Substitutions in a nanobody modelled against ribonuclease VapC

The site on ribonuclease VapC, from Mycobacteriaceae, posed a mixed chemical problem: nonpolar side chains on its helices lay among arginines, acidic residues and exposed backbone. A binder had to cover the nonpolar surface without leaving the neighbouring polar groups deprived of partners. All structures and effects on binding described here were computed, not measured.

Target sequence: MLDASAAVSALLNDGPARRLLVAEPIHVPHVADVEVVSVLRRQVAAGLLGTEEARQALDIWRRLGLIRYAAGPLLERVWELRSAVTPYDAMYVALAENLDCALVTADVRLSGANGPRCTITVVPR

Starting nanobody (VHH) sequence: EVQLVESGGGLVQPGRSLTLSCAASGFISESDAMGWYRQAPGKQRELVAAIIVGLKEYADSVKGRFTISRDNAKNSIYLQMNSLRPEDTALYYCARFKPGDPNSKPVWGQGTQVTVSS

In silico complex, binder last:
Amino acid sequence: MLDASAAVSALLNDGPARRLLVAEPIHVPHVADVEVVSVLRRQVAAGLLGTEEARQALDIWRRLGLIRYAAGPLLERVWELRSAVTPYDAMYVALAENLDCALVTADVRLSGANGPRCTITVVPR
Amino acid sequence: EVQLVESGGGLVQPGRSLTLSCAASGFISESDAMGWYRQAPGKQRELVAAIIVGLKEYADSVKGRFTISRDNAKNSIYLQMNSLRPEDTALYYCARFKPGDPNSKPVWGQGTQVTVSS
């Protein structure tokens, strides 16, 4: 399972996150679509990514056959995590716990959070 | 059910080139991951190159020498292998994987032998 930071790493760079896309079933919550847009928007605003590169990454993202999950069944667990992580991060944590799989992230700070009960694997940006 | 058939293997001298082809019988979505894997005697099967929706990933040992490509109209993928080395000697397999289906198993071809020998 990828969060938005790992998803964008896979879209933009070869490496561990992209290797998962080509080799494993990839599970995401539906909110991942908006968060991928948000990550790309921030990178363009920071001058780290060209506008056309971002548009191409979004085009690829929407054509990937990822497994998407509704938020509703996860909201109780998201609420339980409210003191440990943001609701956005909690959505990924709750899904990973529900599926009994690892959460892959490019955010090392998430790996140190108290509260999550899933394995958190950190990959390079 | 999808079946994959590889072709283009052979015996070549170091520094030469080969093109492998993999034809699929049946529908392959661009959302499916397609790839080339290889297995040398006594070693585990390893990824060589993969493609999904135009994103390409390569093993470090083949970067800059091998190029994967996909032709959706011909329902095929290719591996252009340049600057071949003796360590590239292996049985090369084509594979299809569906990242959008957690119950799907990889589909494998029969393999095509590539031998690089001086």

Residues were numbered sequentially along each chain, not by an antibody scheme. Each mutant was made from and compared with the working design, the best one up to that point.

The first mutant changed binder alanine 33 to isoleucine, phenylalanine 97 to leucine and proline 99 to tyrosine. Ala33 had rested on target Val22, Phe97 had grazed target Val22 and Ala23, and Pro99 had shared a backbone hydrogen bond with target Ile26. In our computational screen, the combination was predicted to weaken binding. Ile33 and Leu97 reached target Glu24, and Tyr99 spread over target Pro25, Ile26, Gly65 and Leu66. The added bulk may have fitted poorly, although no single substitution could be blamed.

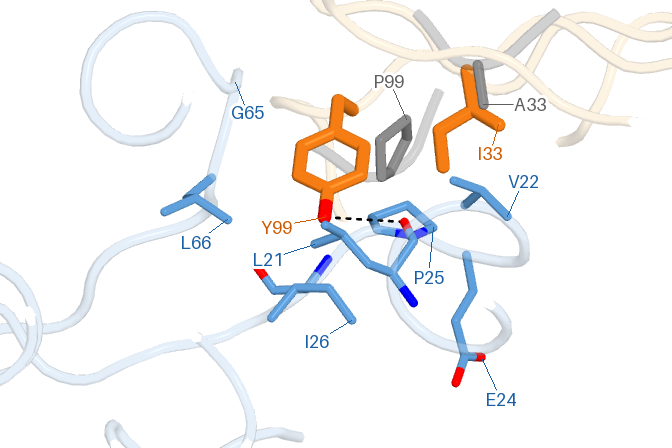
Binder proline 99 to tyrosine and alanine 33 to isoleucine, with old side chains in gray, new ones in orange, and target residues including Val22, Glu24 and Ile26 in blue. Dashes in these pictures mark polar contacts in a single prediction; the description keeps to bonds found in a majority of the models.

Changing binder proline 99 to leucine alone altered the CDR3 residue whose backbone bonded to target Ile26. Predicted affinity was compromised. Leu99 lay along target Val22 through Pro25 without that bond, and binder Ala33 left target Val22. The new side-chain contacts probably did not repay the disturbance to the loop.

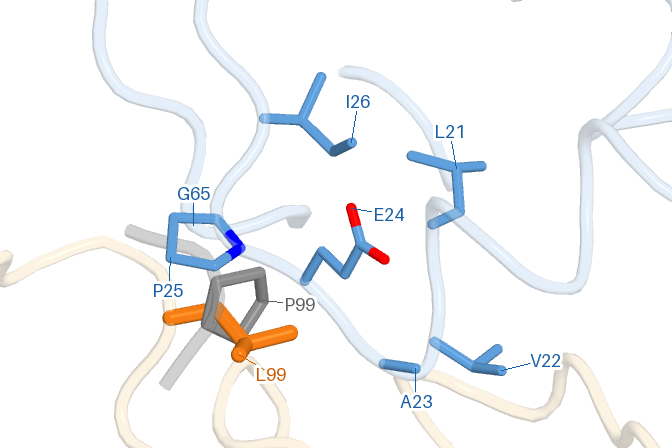
Binder proline 99 to leucine, beside target Leu21 through Ile26.

The next mutant combined binder serine 29 to phenylalanine, glutamate 57 to threonine and phenylalanine 97 to arginine. Ser29 had lacked a steady contact, and Phe97 had grazed target Val22 and Ala23. Glu57 had formed a salt bridge with target Arg19 but sat near the like charge of target Asp14. The bottom line was a prediction of greatly improved binding, and this became the working design. Thr57 hydrogen-bonded to target Asp14 and lay against Arg18, Arg19 and Val22, while the backbone of binder Tyr58 also bonded to Asp14. Arg97 met target Ala23, and Phe29 found no partner. Relief of charge repulsion was a plausible cause, but it was not isolated.

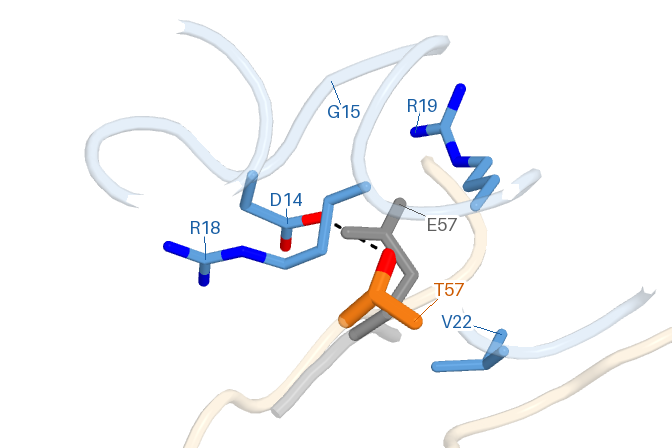
Binder glutamate 57 to threonine, with target Asp14, Arg18, Arg19 and Val22.

Binder proline 99, still bonded through its backbone to target Ile26, was then changed to asparagine. The screen predicted essentially unchanged binding, and the substitution was not retained. Asn99 traded the bond for contact with target Ile26 and Gly65, and binder Arg97 reached target Glu24, so gains and losses may have balanced.

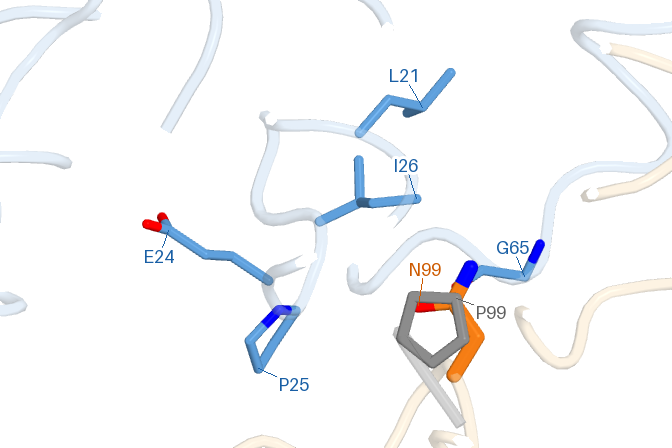
Binder proline 99 to asparagine, near target Ile26 and Gly65.

Another mutant changed binder lysine 56 to valine, threonine 57 to asparagine and arginine 97 to lysine. Lys56 had bonded through its backbone to target Arg18, Thr57 had bonded to target Asp14, and Arg97 had rested on target Ala23. Computed affinity declined. Both hydrogen bonds survived, but Lys97 scarcely reached Ala23, and binder Lys63 lost its salt bridge with target Asp14. Either loss could have contributed.

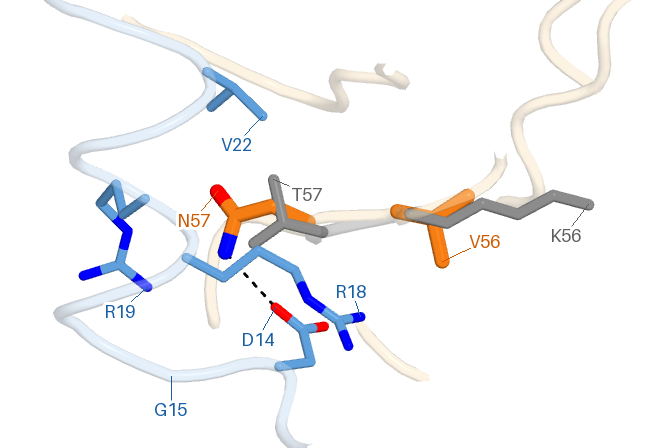
Binder threonine 57 to asparagine and lysine 56 to valine, with target Asp14, Arg18 and Arg19.

Binder glutamate 30 to arginine, leucine 55 to tryptophan and tyrosine 58 to histidine were tried together. Glu30 had paired with target Arg63, Leu55 had nestled among target Leu11, Arg18 and Ile60, and the Tyr58 backbone had bonded to target Asp14 and Arg19. The net prediction was much poorer binding. The mutant could not be placed reliably on the target, leaving its contacts unknown. Repulsion between binder Arg30 and target Arg63, or crowding by tryptophan, remained conjectures.

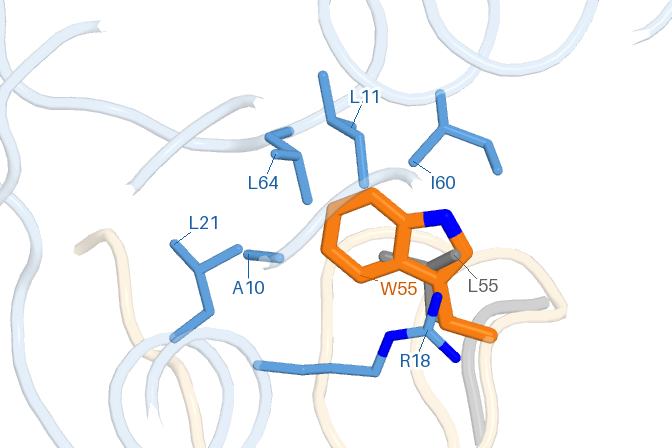
Binder leucine 55 to tryptophan, with target Leu11, Arg18 and Ile60.

Binder proline 99 to glycine removed the ring from the backbone partner of target Ile26. In our screen, this was predicted to strengthen binding, and it was carried into the working design. Gly99 itself only brushed target Gly65, but binder Ile52 gained target Leu21, and binder Arg97 extended over target Glu24 and Pro25. A small, flexible residue probably allowed other side chains to settle closer.

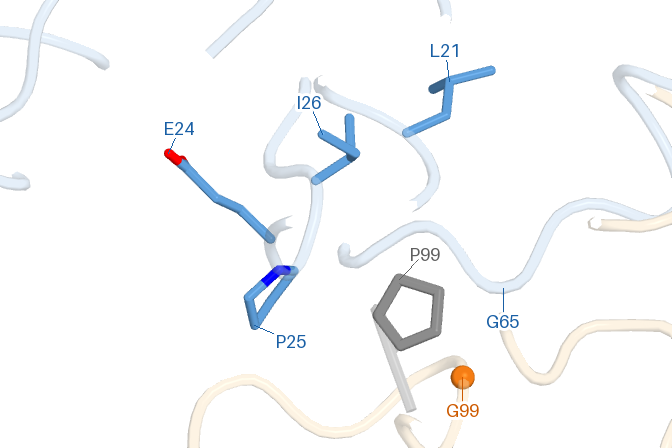
Binder proline 99 to glycine, near target Pro25, Ile26 and Gly65.

The following mutant carried binder isoleucine 52 to tryptophan, aspartate 101 to tyrosine and proline 102 to asparagine. Ile52 had covered target Leu21, Val22 and Leu64, Asp101 had skimmed target Pro25 and Ile67, and Pro102 had leaned on Ile67. Modelled affinity was severely compromised. Trp52 and Asn102 kept the same partners and Tyr101 had none, while binder Glu30 and Ala33 lost their packing against target Arg63 and Val22, respectively. The large indole may have wedged the surfaces apart.

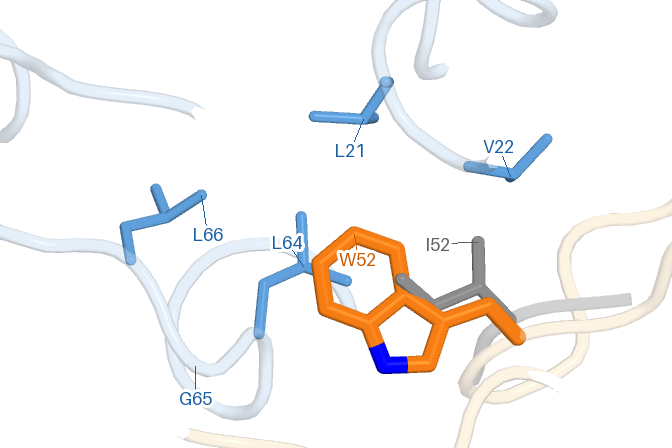
Binder isoleucine 52 to tryptophan, with target Leu21, Val22 and Leu64.

Binder alanine 33 to glutamate was combined with arginine 97 to threonine and glycine 99 to tyrosine. Ala33 had touched target Val22, Arg97 had spanned target Ala23 through Pro25 and bonded to the Ala23 backbone, and Gly99 had brushed target Gly65. Overall, far poorer binding was predicted. Thr97 made no steady contact, Glu33 lay against target Val22, and Tyr99 pressed on target Gly65. Losing the arginine contacts, placing a charge on a nonpolar surface and enlarging residue 99 were all possible costs.

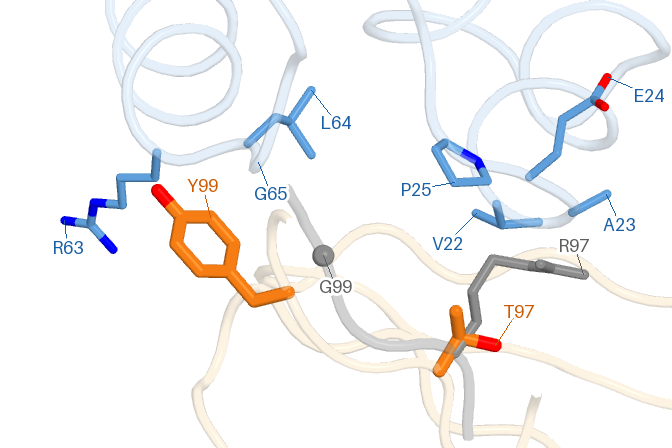
Binder glycine 99 to tyrosine and arginine 97 to threonine, with target Ala23, Glu24, Pro25 and Gly65.

Next came binder leucine 55 to isoleucine, proline 102 to leucine and serine 104 to isoleucine. Leu55 had contacted target Leu11, Arg18 and Ile60, Pro102 had met target Ile67, and Ser104 had grazed target Pro25. The screen predicted markedly weaker binding. Ile55 no longer reached target Leu11, Leu102 stayed on Ile67, and Ile104 had no stable partner. Branching nearer the backbone may have spoiled the fit at position 55, although losing the rigid proline could also have mattered.

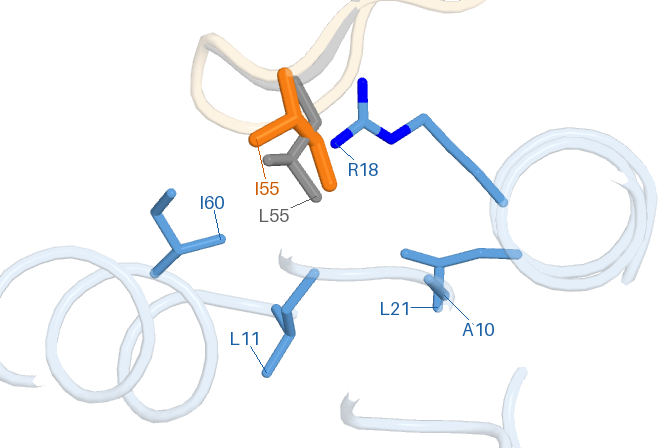
Binder leucine 55 to isoleucine, with target Leu11, Arg18 and Ile60.

A further mutant changed binder glycine 54 to glutamate, glycine 100 to serine and proline 106 to arginine. Only Gly100 had held a steady contact, a backbone hydrogen bond with target Gly65. Predicted affinity was about unaltered, and the working design was kept. Glu54 formed a salt bridge with target Arg63 but approached target Asp59, Arg106 bonded to the backbone of target Val22 and Ala23, and Ser100 lost the Gly65 bond. These effects plausibly cancelled.

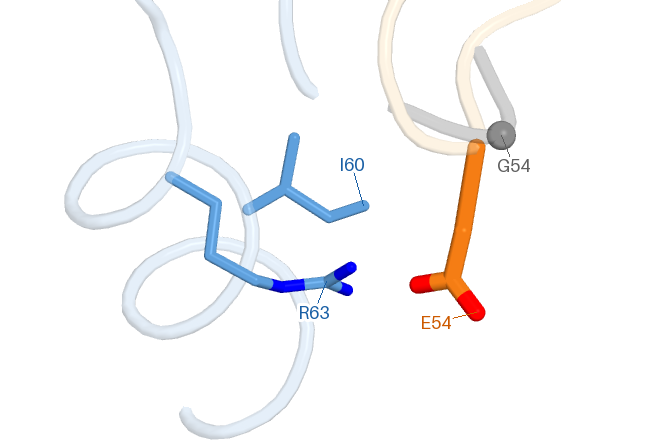
Binder glycine 54 to glutamate, beside target Ile60 and Arg63.

Binder arginine 97 to glutamate reversed the charge of the side chain lying across target Ala23, Glu24 and Pro25. The computed result was poorer binding. Glu97 held no steady contact, and binder Gly100 lost its bond to target Gly65, although binder Lys98 gained bonds to the target backbone. A shorter, acidic side chain was probably ill suited to a backbone carbonyl and the nearby target Glu24.

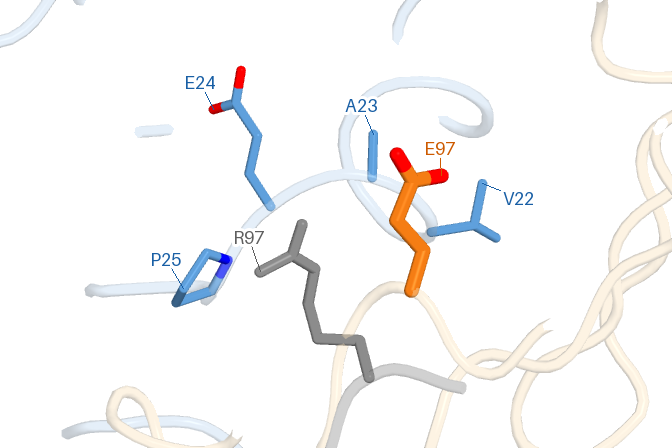
Binder arginine 97 to glutamate, with target Val22 through Pro25.

Binder valine 53 to isoleucine, lysine 56 to arginine and tyrosine 58 to alanine were introduced together. Val53 had sat against target Ile60, Arg63 and Leu64, while the other two had bonded through their backbones to target Asp14, Arg18 and Arg19. In our screen, the set was predicted to weaken binding. All three positions kept their partners, so their own contacts did not explain the result. Binder Glu30 and Ile52 lost packing against target Arg63 and Leu21, respectively, suggesting a shift in seating.

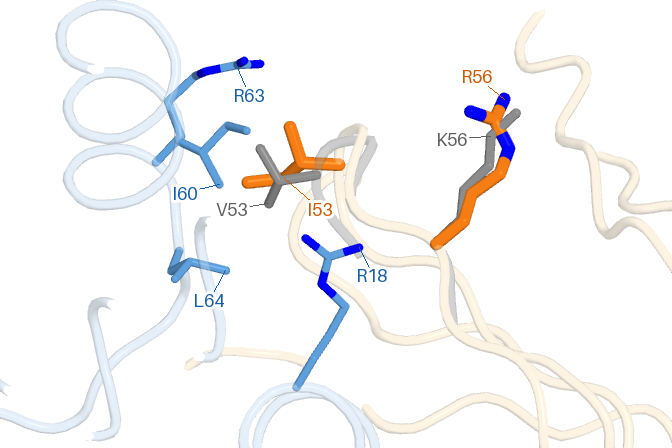
Binder valine 53 to isoleucine and lysine 56 to arginine, with target Arg18, Ile60, Arg63 and Leu64.

Another mutant joined binder phenylalanine 29 to serine, glycine 99 to arginine and glycine 100 to serine. Phe29 had lacked a partner, Gly99 had brushed target Gly65, and Gly100 had bonded to its backbone. Expected affinity was reduced. Arg99 bonded to the backbone of target Leu21 and Glu24, but the Gly65 bond disappeared, binder Ile52 left target Leu21, and binder Arg97 left target Pro25. The paired glycines may have permitted a loop shape that larger residues disfavored.

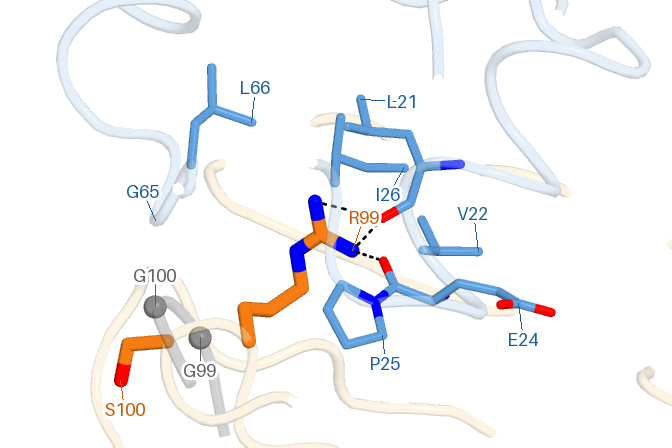
Binder glycine 99 to arginine and glycine 100 to serine, with target Leu21, Glu24 and Gly65.

Binder isoleucine 52 to threonine altered the residue covering target Leu21, Val22 and Leu64. The bottom line was poorer predicted binding. Thr52 retained only Val22, and binder Glu30, Ala33 and Leu55 also lost packing. A smaller, polar side chain apparently could not fill this nonpolar patch or support the surrounding contacts.

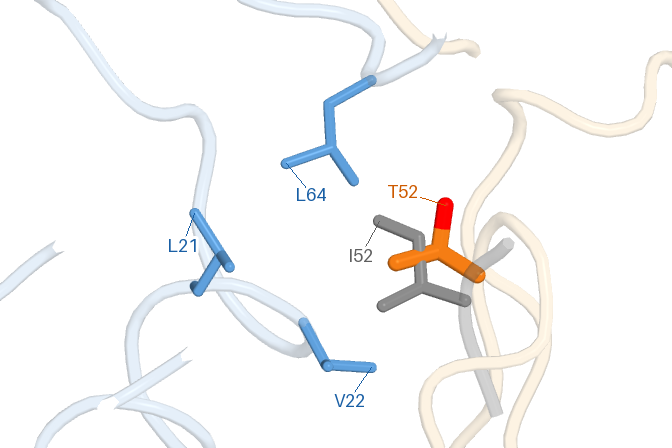
Binder isoleucine 52 to threonine, with target Leu21, Val22 and Leu64.

Binder serine 31 to asparagine was tried with lysine 56 to aspartate and aspartate 101 to isoleucine. Ser31 had skimmed target Arg63 through Gly65, the Lys56 backbone had bonded to target Arg18, and Asp101 had grazed target Pro25 and Ile67. The screen predicted weaker binding. Asn31 settled against target Leu64 and Gly65, and the other two kept their contacts. Apart from binder Ile52 leaving target Leu21, the contacts offered little explanation.

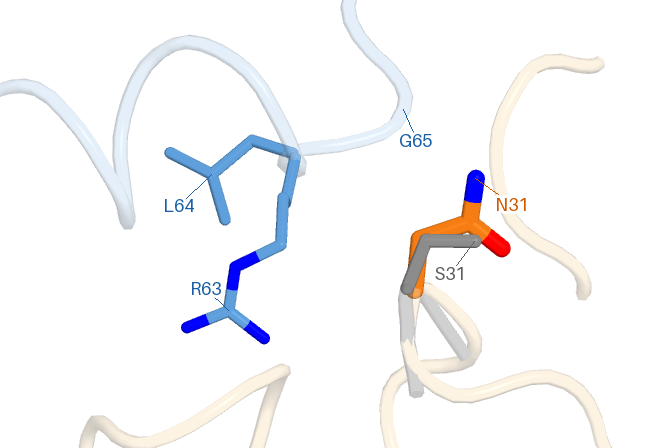
Binder serine 31 to asparagine, beside target Arg63, Leu64 and Gly65.

Binder valine 53 to phenylalanine enlarged the side chain resting on target Ile60, Arg63 and Leu64. Modelled affinity was compromised. Phe53 touched the same residues, but binder Glu30 and Ile52 lost packing against target Arg63 and Leu21, respectively. The ring probably held its neighbours away from the surface.

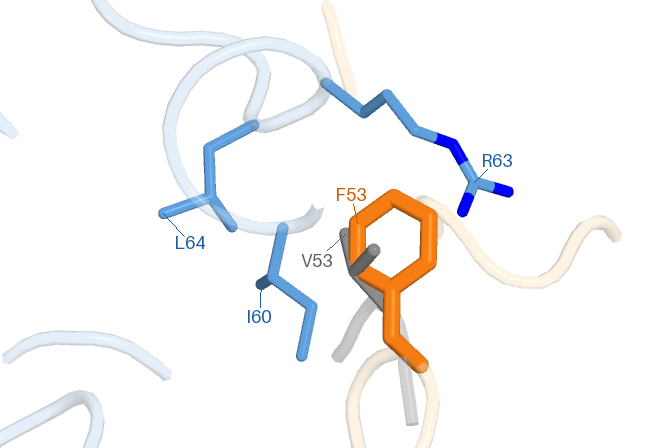
Binder valine 53 to phenylalanine, with target Ile60, Arg63 and Leu64.

The best design overall carried serine 29 to phenylalanine, glutamate 57 to threonine, phenylalanine 97 to arginine and proline 99 to glycine. It was predicted to bind far better than the starting nanobody, and its interface was modelled with confidence.

Final sequence: EVQLVESGGGLVQPGRSLTLSCAASGFIFESDAMGWYRQAPGKQRELVAAIIVGLKTYADSVKGRFTISRDNAKNSIYLQMNSLRPEDTALYYCARRKGGDPNSKPVWGQGTQVTVSS

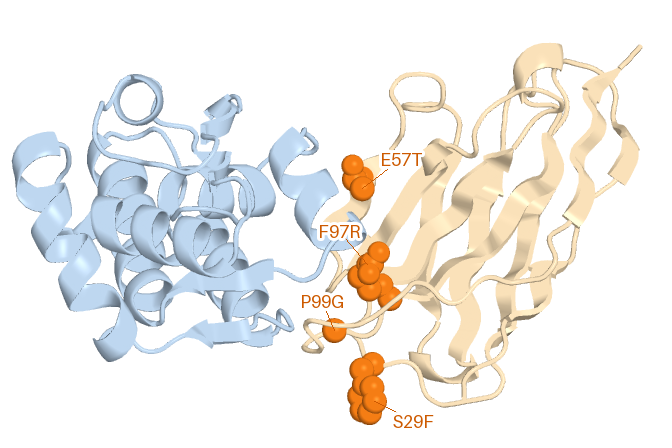
The whole final complex, with the target in pale blue, the binder in pale orange and side chains that differ from the start as orange spheres.

Taken together, the predictions favored medium-sized aliphatic side chains in CDR2, with binder Ile52, Val53 and Leu55 covering target Leu11, Leu21, Val22, Ile60 and Leu64, and the small binder Ala33 and Ala50 meeting target Val22. Around this core, binder Glu30, Asp60 and Lys63 formed salt bridges with target Arg63, Arg19 and Asp14, respectively. The favored design placed a neutral hydrogen-bonding residue, binder Thr57, beside target Asp14, although that substitution was never tested alone. In CDR3, the predictions favored a long, positive Arg97 over target Ala23 through Pro25 and glycine at binder position 99, with binder Gly100 bonding to target Gly65 and binder Pro102 resting on target Ile67.

Single substitutions argued against a small polar residue at binder position 52, an aromatic ring at 53, an acid at 97 and leucine at 99. Combined substitutions cast less specific doubt on tryptophan at 52, larger residues at 33 and replacement of Leu55. New contacts at a substituted position often brought no predicted gain when existing packing or backbone bonds were lost along the way.